Client: What surface of the target does this minibinder cover?

Consultant: A mostly helical patch, mixing hydrophobic and charged side chains, on a polymerase beta nucleotidyltransferase domain-containing protein from the DPANN group. All structures and binding outcomes here are computed, not measured.

Client: The target sequence is: MVHKRNNEELRIINYLSLKEAHVRMMERDLGIPRATLIRRLKEMEELNIIDYKTIGKNKQYFIKKGIKTRKILEESEHYKLIELLRKEPWMEPLFDEIIKKVPGGRMIILFGSYAKNREKNDSDLDLYVETEDNKMKKELEKLNTKISVKIGKFNKESLLIREIIKNHIMIKGVEKFYEQVFD

The 64-residue starting binder is: DDDDDFSPDFLRLFFRILFRWVMGDSDLSDDELDAIADEALAKYRPKGLSFPKIFAIAVAKVSS

The predicted pose of the binder on its target:
Amino acid sequence: MVHKRNNEELRIINYLSLKEAHVRMMERDLGIPRATLIRRLKEMEELNIIDYKTIGKNKQYFIKKGIKTRKILEESEHYKLIELLRKEPWMEPLFDEIIKKVPGGRMIILFGSYAKNREKNDSDLDLYVETEDNKMKKELEKLNTKISVKIGKFNKESLLIREIIKNHIMIKGVEKFYEQVFD
Amino acid sequence: DDDDDFSPDFLRLFFRILFRWVMGDSDLSDDELDAIADEALAKYRPKGLSFPKIFAIAVAKVSS
């Protein structure tokens, strides 16, 4: 599995996808040494993956919402799912069944405690499914007693979708997710 | 030119990120990964192979 130190670029990109930050914040929150962090940021800036604005004497870095950044973020979503399935191998056949029952290009997103690495023995498996079909919700919940399904359109202004954007593991629809998040 | 967003420098970084994701606790340095990427890209991009196929070939060579 990818070691945190060995994938510092992805960790920086994921961090900046959620908030703008100066170097000291990133050093504290990511645990990456300042010299290394500056080197990584310069490389990504030169490639137009990130940029900064000056606030006083400090650079506040932000992610560029272009195709390069989107490709990197889309690949990171696959990594998050693989990590989950290594940790919780029982989920793989369940997710296969869920994908079969949810047709088309609809998003399927894990959120809640499992997406935050804060699960307990009695934690629900919280899924968002991009549908308005309540029959689909009920069918999916029958697959396992732990499953709790939320449905609806992907509305970036809703409290649920905003929480999902912050903390999620994508099961299906990664490309559509970033099309809508970066729109 | 703007339609060709995947410069060699970008593809080298993308390769490094993906390699570290796939290979886990590899002890290859940035320079070693960049050299592997440069070699694979120079060999296979002119032959028309897509980046995912080039990446898969490079990973297979390192893993053997």
């Amino acid at each position: 599995m990818v070691h945190k130190r060995n994938n510092e670029e992805l960790r920086i990109i994921n961090y900046l996808s959620l908030k703008e930050a100066h170097v000291r914040m990133m050093e504290r929150d990511l645990g990456i040494p300042r010299a290394t962090l500056i080197r990584r940021l310069k490389e990504m800036e030169e490639l137009n993956i990130i940029d900064y604005k000056t606030i006083g004497k400090n650079k506040q870095y932000f992610i560029k919402k272009g195709i390069k950044t989107r490709k990197i973020l889309e690949e990171s979503e696959h990594y998050k799912l693989i990590e989950l399935l290594r940790k919780e191998p029982w989920m793989e056949p369940l997710f296969d069944e869920i994908i079969k029952k949810v047709p088309g290009g609809r998003m399927i997103i894990l959120f809640g405690s499992y997406a935050k690495n804060r699960e307990k023995n009695d934690s629900d498996l919280d899924l968002y499914v991009e549908t308005e079909d309540n029959k689909m919700k009920k069918e999916l919940e029958k697959l396992n007693t732990k499953i709790s399904v939320k449905i609806g359109k992907f509305n970036k202004e809703s409290l649920l979708i905003r929480e999902i954007i912050k903390n999620h593991i994508m099961i299906k629809g990664v490309e559509k997710f970033y099309e809508q998040v970066f729109d | 030119d703007d339609d060709d967003d995947f410069s060699p420098d970008f593809l080298r970084l993308f390769f490094r990120i993906l390699f570290r994701w796939v290979m886990g606790d590899s002890d290859l340095s940035d320079d070693e990964l960049d050299a592997i990427a440069d070699e694979a890209l120079a060999k296979y991009r002119p032959k028309g192979l897509s980046f995912p196929k080039i990446f898969a070939i490079a990973v297979a060579k390192v893993s053997s």

Round one is S7Y+L13M, in a binder loop and helix 1. How does it fare?

Consultant: It ranks worse than the start, which remains the baseline, meaning the best design so far. Neither version is placed reliably on the target, so contacts cannot explain the result.

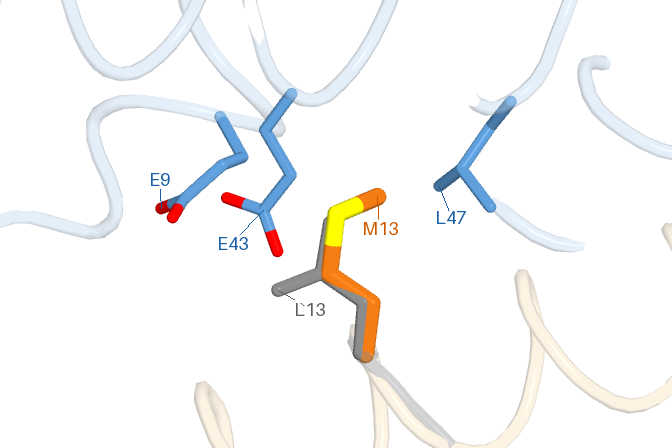
L13M in an overlay, with the old side chain gray, the new one orange, and target Glu9, Glu43 and Leu47 blue. Throughout, dashed lines are the polar contacts of just the one model drawn; the text follows the consensus of the predictions, so the two can differ.

Client: What about F10H+R16L, both in helix 1?

Consultant: Predicted binding is reduced, and the pair is dropped. One substitution makes a ring more polar and the other removes a positive charge, but without a trustworthy complex neither can be singled out.

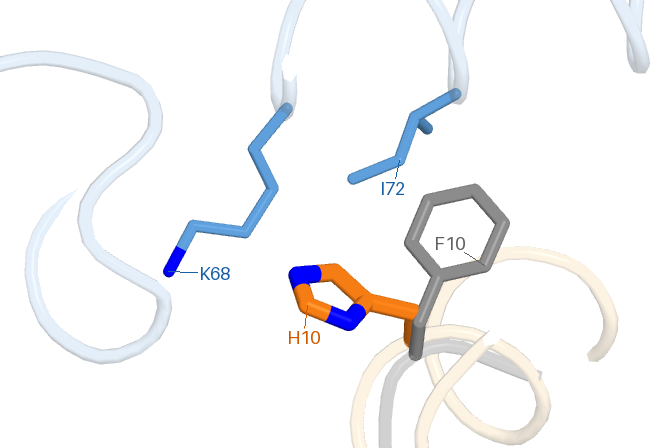
F10H in an overlay, with target Lys68 and Ile72.

Client: And I17R, in the same helix?

Consultant: It is expected to be a weaker binder, so the start stays. A hydrophobic side chain becomes long and charged, though where either sits on the target is uncertain.

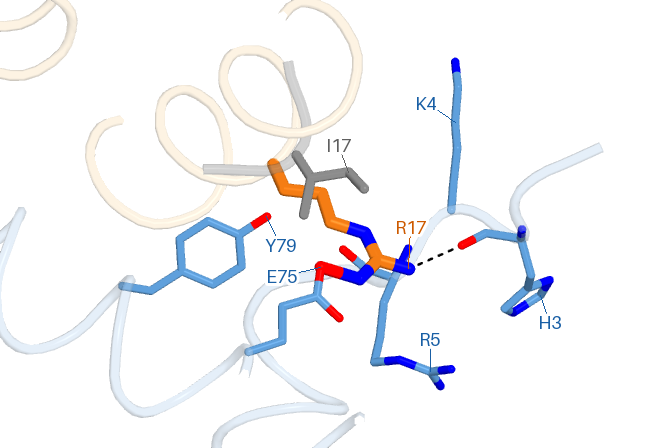
I17R in an overlay, with target Lys4, Arg5, Glu75 and Tyr79.

Client: Round four is G24R, in the loop after helix 1.

Consultant: Predicted binding is improved, and G24R joins the baseline. The binder now has a credible placement, with its Arg24 near target Lys87. Like charges should repel, so that contact does not explain the gain. Replacing flexible glycine might steady the loop.

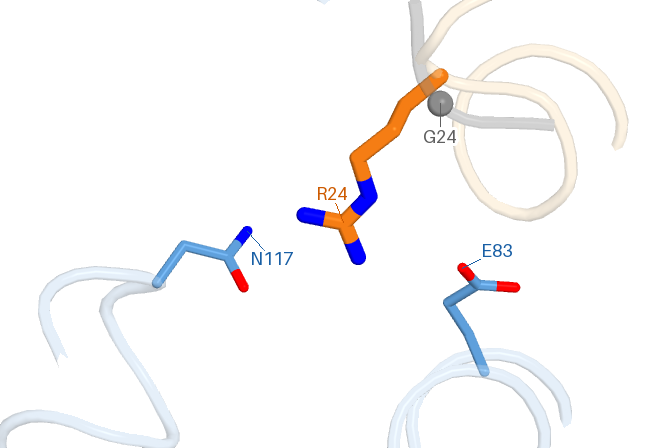
G24R in an overlay, with target Glu83 and Asn117.

Client: What does D25H do, next door?

Consultant: Predicted binding is unchanged, so Asp25 stays. Neither residue holds a lasting contact with the target. Elsewhere, binder Phe6 meets target Lys68 and binder Arg20 approaches the similarly charged target Arg40, without net effect.

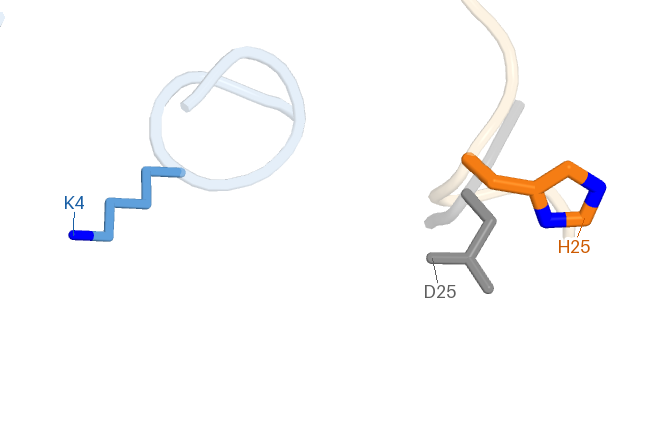
D25H with target Lys4.

Client: Round six is W21I, toward the end of helix 1.

Consultant: It ranks far better and is carried forward. Binder Trp21 lies against target Tyr79 and Lys80 and hydrogen-bonds to the Tyr79 backbone. Isoleucine gives up that bond, keeps both neighbours and adds target Ser76. A compact, branched hydrophobic group probably fits this helical surface more snugly than a broad ring.

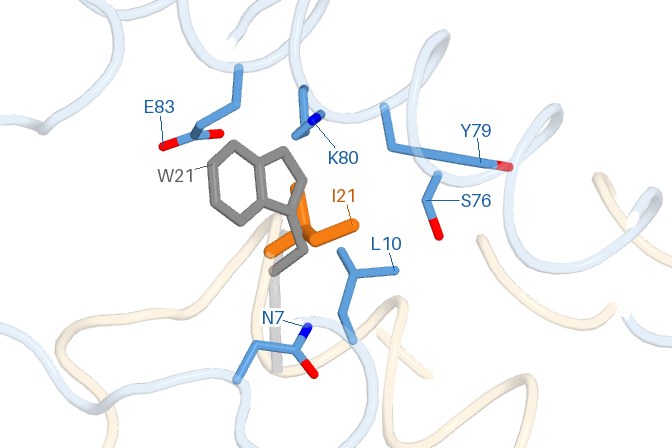
W21I with target Leu10, Ser76, Tyr79 and Lys80.

Client: How about D30E, in helix 2?

Consultant: That design is predicted to bind far more weakly and is set aside. Binder Asp30 forms a salt bridge with target Arg40, while lying near the negative target Glu9. With glutamate, the whole placement becomes uncertain. The charge is the same, so side-chain length may matter among these mixed charges.

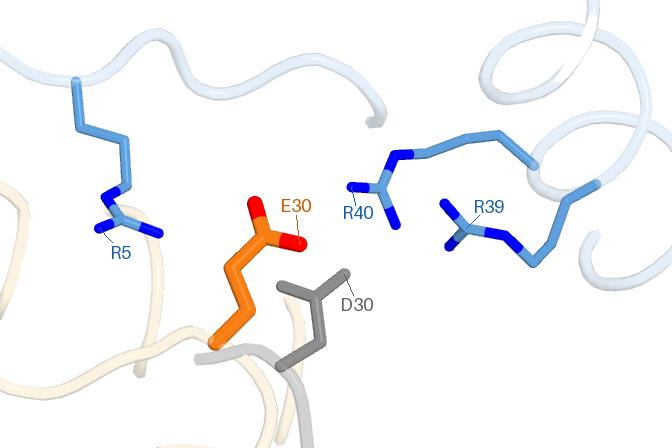
D30E in an overlay, with target Arg5, Arg39 and Arg40.

Client: Round eight combines R20D+I21N in helix 1.

Consultant: Predicted binding is greatly reduced, and neither is kept. Binder Arg20 rests against target Asn7. Aspartate retains that contact and forms a salt bridge with target Arg5, but sits near the like charge of target Glu9. Binder Asn21 only grazes target Asn7, Leu10 and Ser76, abandoning Tyr79 and Lys80. Hydrogen bonds from binder Ile17 to target Asn7 and binder Arg24 to target Asn117 also disappear. Lost hydrophobic packing is a plausible cause, though the substitutions are not separated.

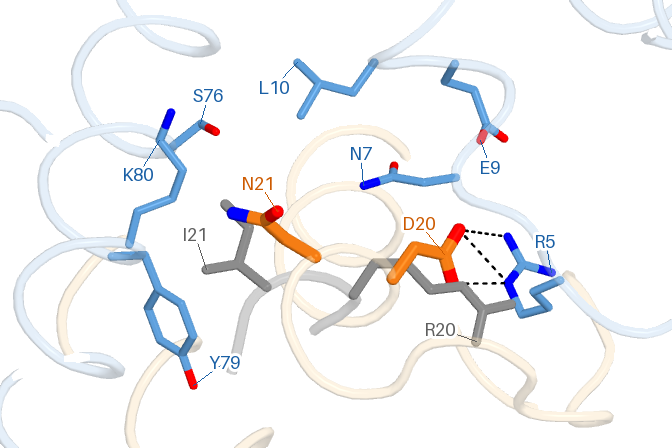
R20D+I21N with target Arg5, Asn7, Glu9, Ser76 and Tyr79.

Client: What happens with I17M?

Consultant: It ranks far worse, so Ile17 remains. Both residues hydrogen-bond through their backbone to target Asn7 and touch target Glu9 and Leu10, but methionine loses target Ile72. Binder Phe14 also leaves target Lys71, while binder Phe10 gains target Leu47. This site seems to need isoleucine's branched shape as well as its hydrophobicity.

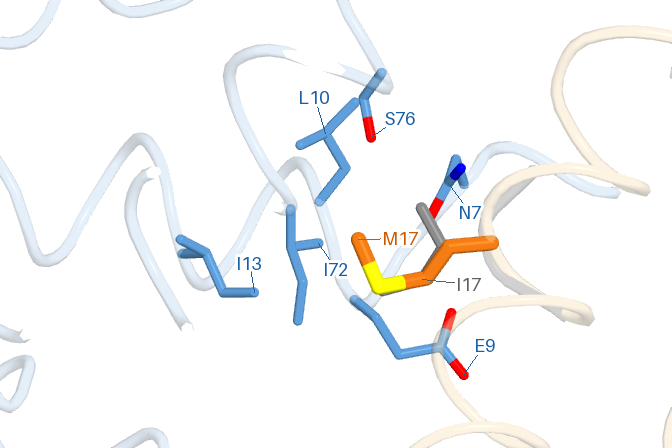
I17M with target Asn7, Glu9, Leu10 and Ile72.

Client: Round ten is D30G.

Consultant: This is expected to be a much weaker binder, and the baseline holds. Glycine cannot make the salt bridge to target Arg40, and no dependable placement remains. It may also loosen helix 2. Together with D30E, this suggests that aspartate's charge and reach both count.

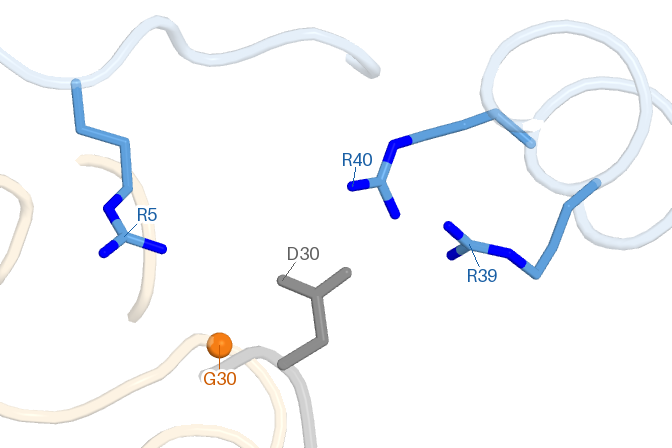
D30G in an overlay, with target Arg5, Arg39 and Arg40.

Client: And R16Y+D25Y, in helix 1 and the following loop?

Consultant: Predicted binding is sharply reduced, so both are discarded. Binder Arg16 makes salt bridges with target Glu9 and Glu43, despite target Arg40 nearby, whereas binder Asp25 merely brushes target Lys4. The variant has no reliable position on the target. Losing arginine's bridges is the likelier cause, but the pairing leaves that open.

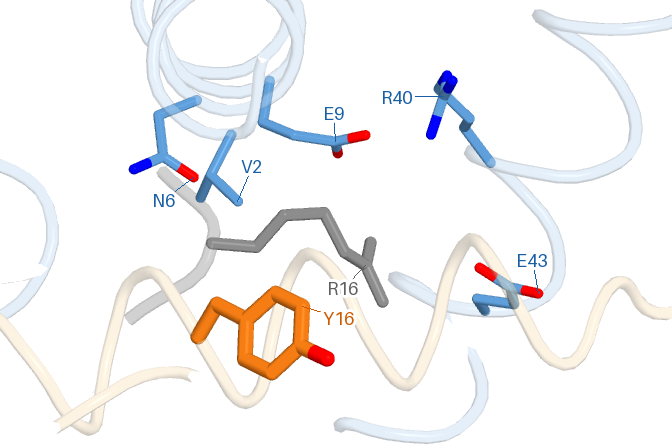
R16Y with target Glu9, Arg40 and Glu43.

Client: Round twelve is F14H, midway along helix 1.

Consultant: It ranks about the same and is not adopted. Both rings lie against target Lys71, Ile72 and Glu75, and histidine adds a hydrogen bond to Glu75. Target Lys71 also gains a salt bridge from binder Asp3 and contact with binder Phe10. The cost of taking polar groups out of water may offset these additions.

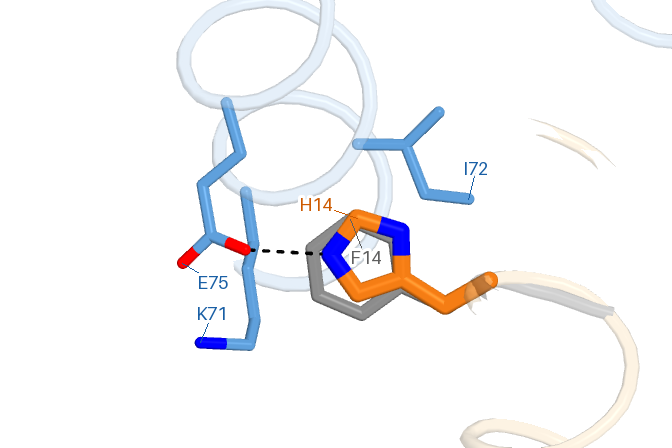
F14H with target Lys71, Ile72 and Glu75.

Client: What about F14L at that same position?

Consultant: The design is predicted to bind more tightly and becomes the baseline. Leucine keeps target Lys71 and Ile72 but releases Glu75, which binder Leu18 now touches. Binder Phe10 gains target Lys71. Leucine may let its neighbours settle more comfortably, although the contacts give no decisive reason.

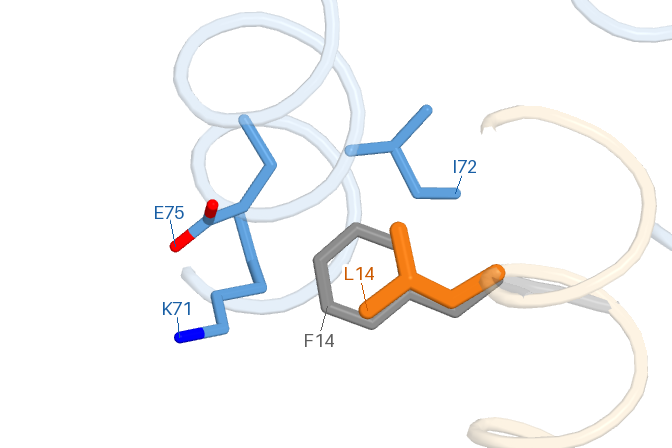
F14L with target Lys71, Ile72 and Glu75.

Client: Round fourteen pairs L14Y+V22I, both in helix 1.

Consultant: Predicted binding is essentially unchanged, so Leu14 and Val22 stay. Tyrosine adds target Glu75 to the Lys71 and Ile72 contacts, while binder Leu18 loses it. Binder Ile22 meets target Tyr79, as valine does. A ring at position 14 thus appears tolerable, unless the two substitutions have opposing effects.

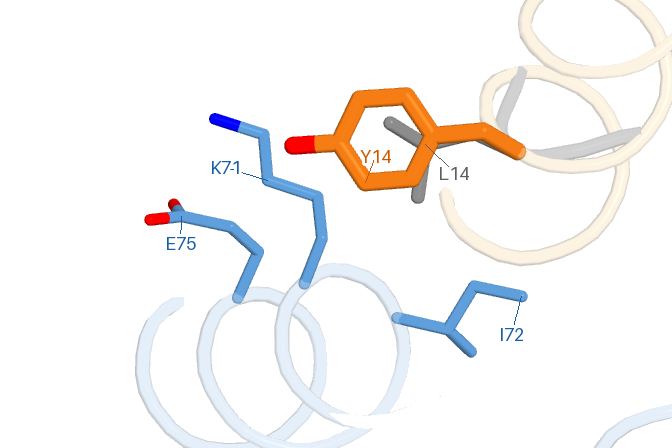
L14Y with target Lys71, Ile72 and Glu75.

Client: How does I21W fare in this background?

Consultant: It ranks worse, and isoleucine is retained. Here binder Ile21 touches target Leu10, Ser76, Tyr79 and Lys80. Tryptophan recovers its hydrogen bond to the Tyr79 backbone but loses Leu10 and Ser76, and binder Arg20 moves near the like charge of target Arg40. Again, close fit seems worth more than that bond.

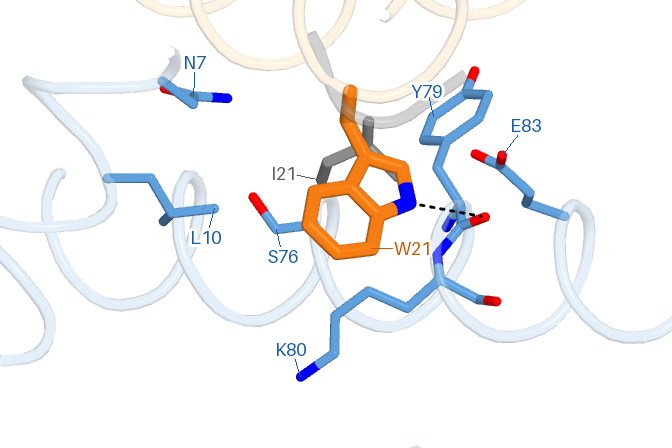
I21W with target Leu10, Ser76, Tyr79 and Lys80.

Client: Round sixteen is D25N, in the loop.

Consultant: It ranks level with the baseline, which stands. Neither aspartate nor its neutral counterpart engages the target consistently, so this charge appears to contribute little.

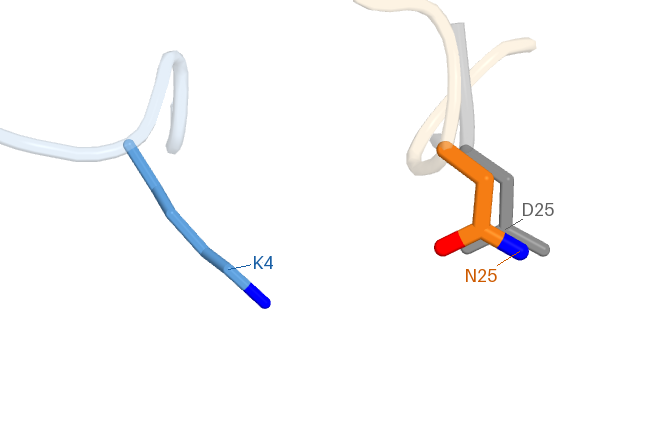
D25N with target Lys4.

Client: And F10D, early in helix 1?

Consultant: It is predicted to bind much more weakly and is rejected. Binder Phe10 nestles among target Ile49, Lys68, Lys71 and Ile72. With aspartate the binder shifts, leaving that residue against target Leu47 and near the negative target Glu46. Binder Phe6 and Leu14 lose target Lys71, and binder Leu13 slides from target Glu9 to Glu43 and Glu46. Despite its lysines, the site apparently prefers a hydrophobic partner for their long carbon chains and the isoleucines.

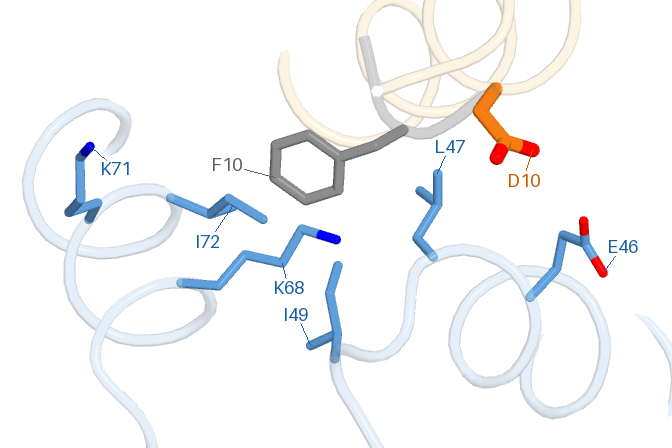
F10D with target Glu46, Leu47, Ile49, Lys68, Lys71 and Ile72.

Client: Round eighteen is R20Q+P52N, in helices 1 and 3.

Consultant: Predicted binding is improved, and both enter the baseline. Where binder Arg20 simply leans on target Asn7, glutamine touches target Arg5 and Asn7, hydrogen-bonding to Arg5 and the Asn7 backbone. Binder Pro52 hardly reaches target Tyr79, whereas asparagine hydrogen-bonds to target Glu75 and Tyr79. Binder Asp30 also gains a salt bridge with target Arg5. Neutral amides may suit these sites by bonding without charge repulsion, but neither substitution can take the credit alone.

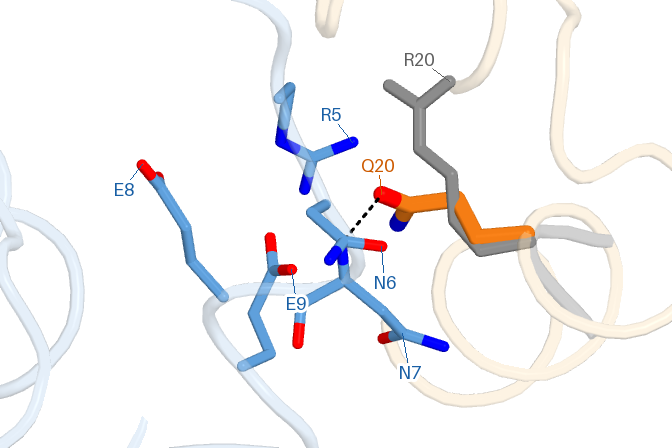
R20Q with target Arg5, Asn7 and Glu9.

Client: Which design is best overall?

Consultant: The one carrying F14L+R20Q+W21I+G24R+P52N, which ranks far better than the start and has a confidently predicted interface.

Its sequence is: DDDDDFSPDFLRLLFRILFQIVMRDSDLSDDELDAIADEALAKYRPKGLSFNKIFAIAVAKVSS

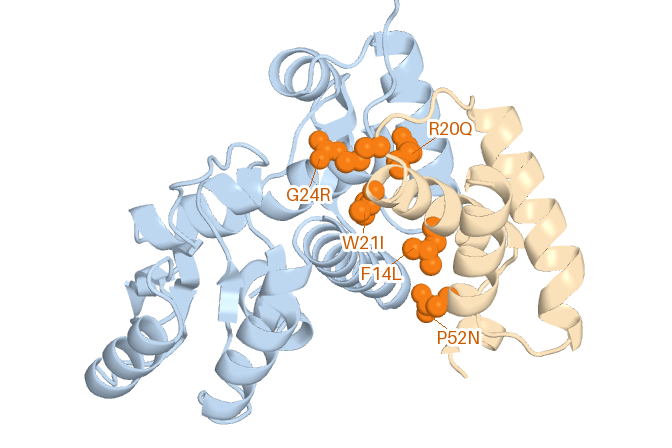
The whole final complex, with the target pale blue, the binder pale orange and side chains that differ from the start as orange spheres.

Client: So what does this target want from a binder?

Consultant: The predictions favor a hydrophobic face on helix 1. Binder Phe10 supplies a ring beside target Ile49 and Ile72, Ile17 a branched side chain against target Leu10 and Ile72, and Ile21 a compact one against target Ser76, Tyr79 and Lys80. Binder position 14 is more tolerant, with leucine preferred to phenylalanine. Binder Leu18, Val22 and Phe55 gather around target Tyr79, though none is tested alone.

Around that face, they favor well-placed charges: binder Arg16 for target Glu9 and Glu43, and binder Asp30 for target Arg5 and Arg40. Amides at binder positions 20 and 52 help as a pair. Arginine at 24 helps for unclear reasons, while 25 accepts histidine or asparagine.

The predictions argue against aspartate at binder position 10, methionine or arginine at 17, tryptophan at 21, and glutamate or glycine at 30. Removing Arg16 or making position 21 polar also looks risky, though that evidence comes only from paired substitutions.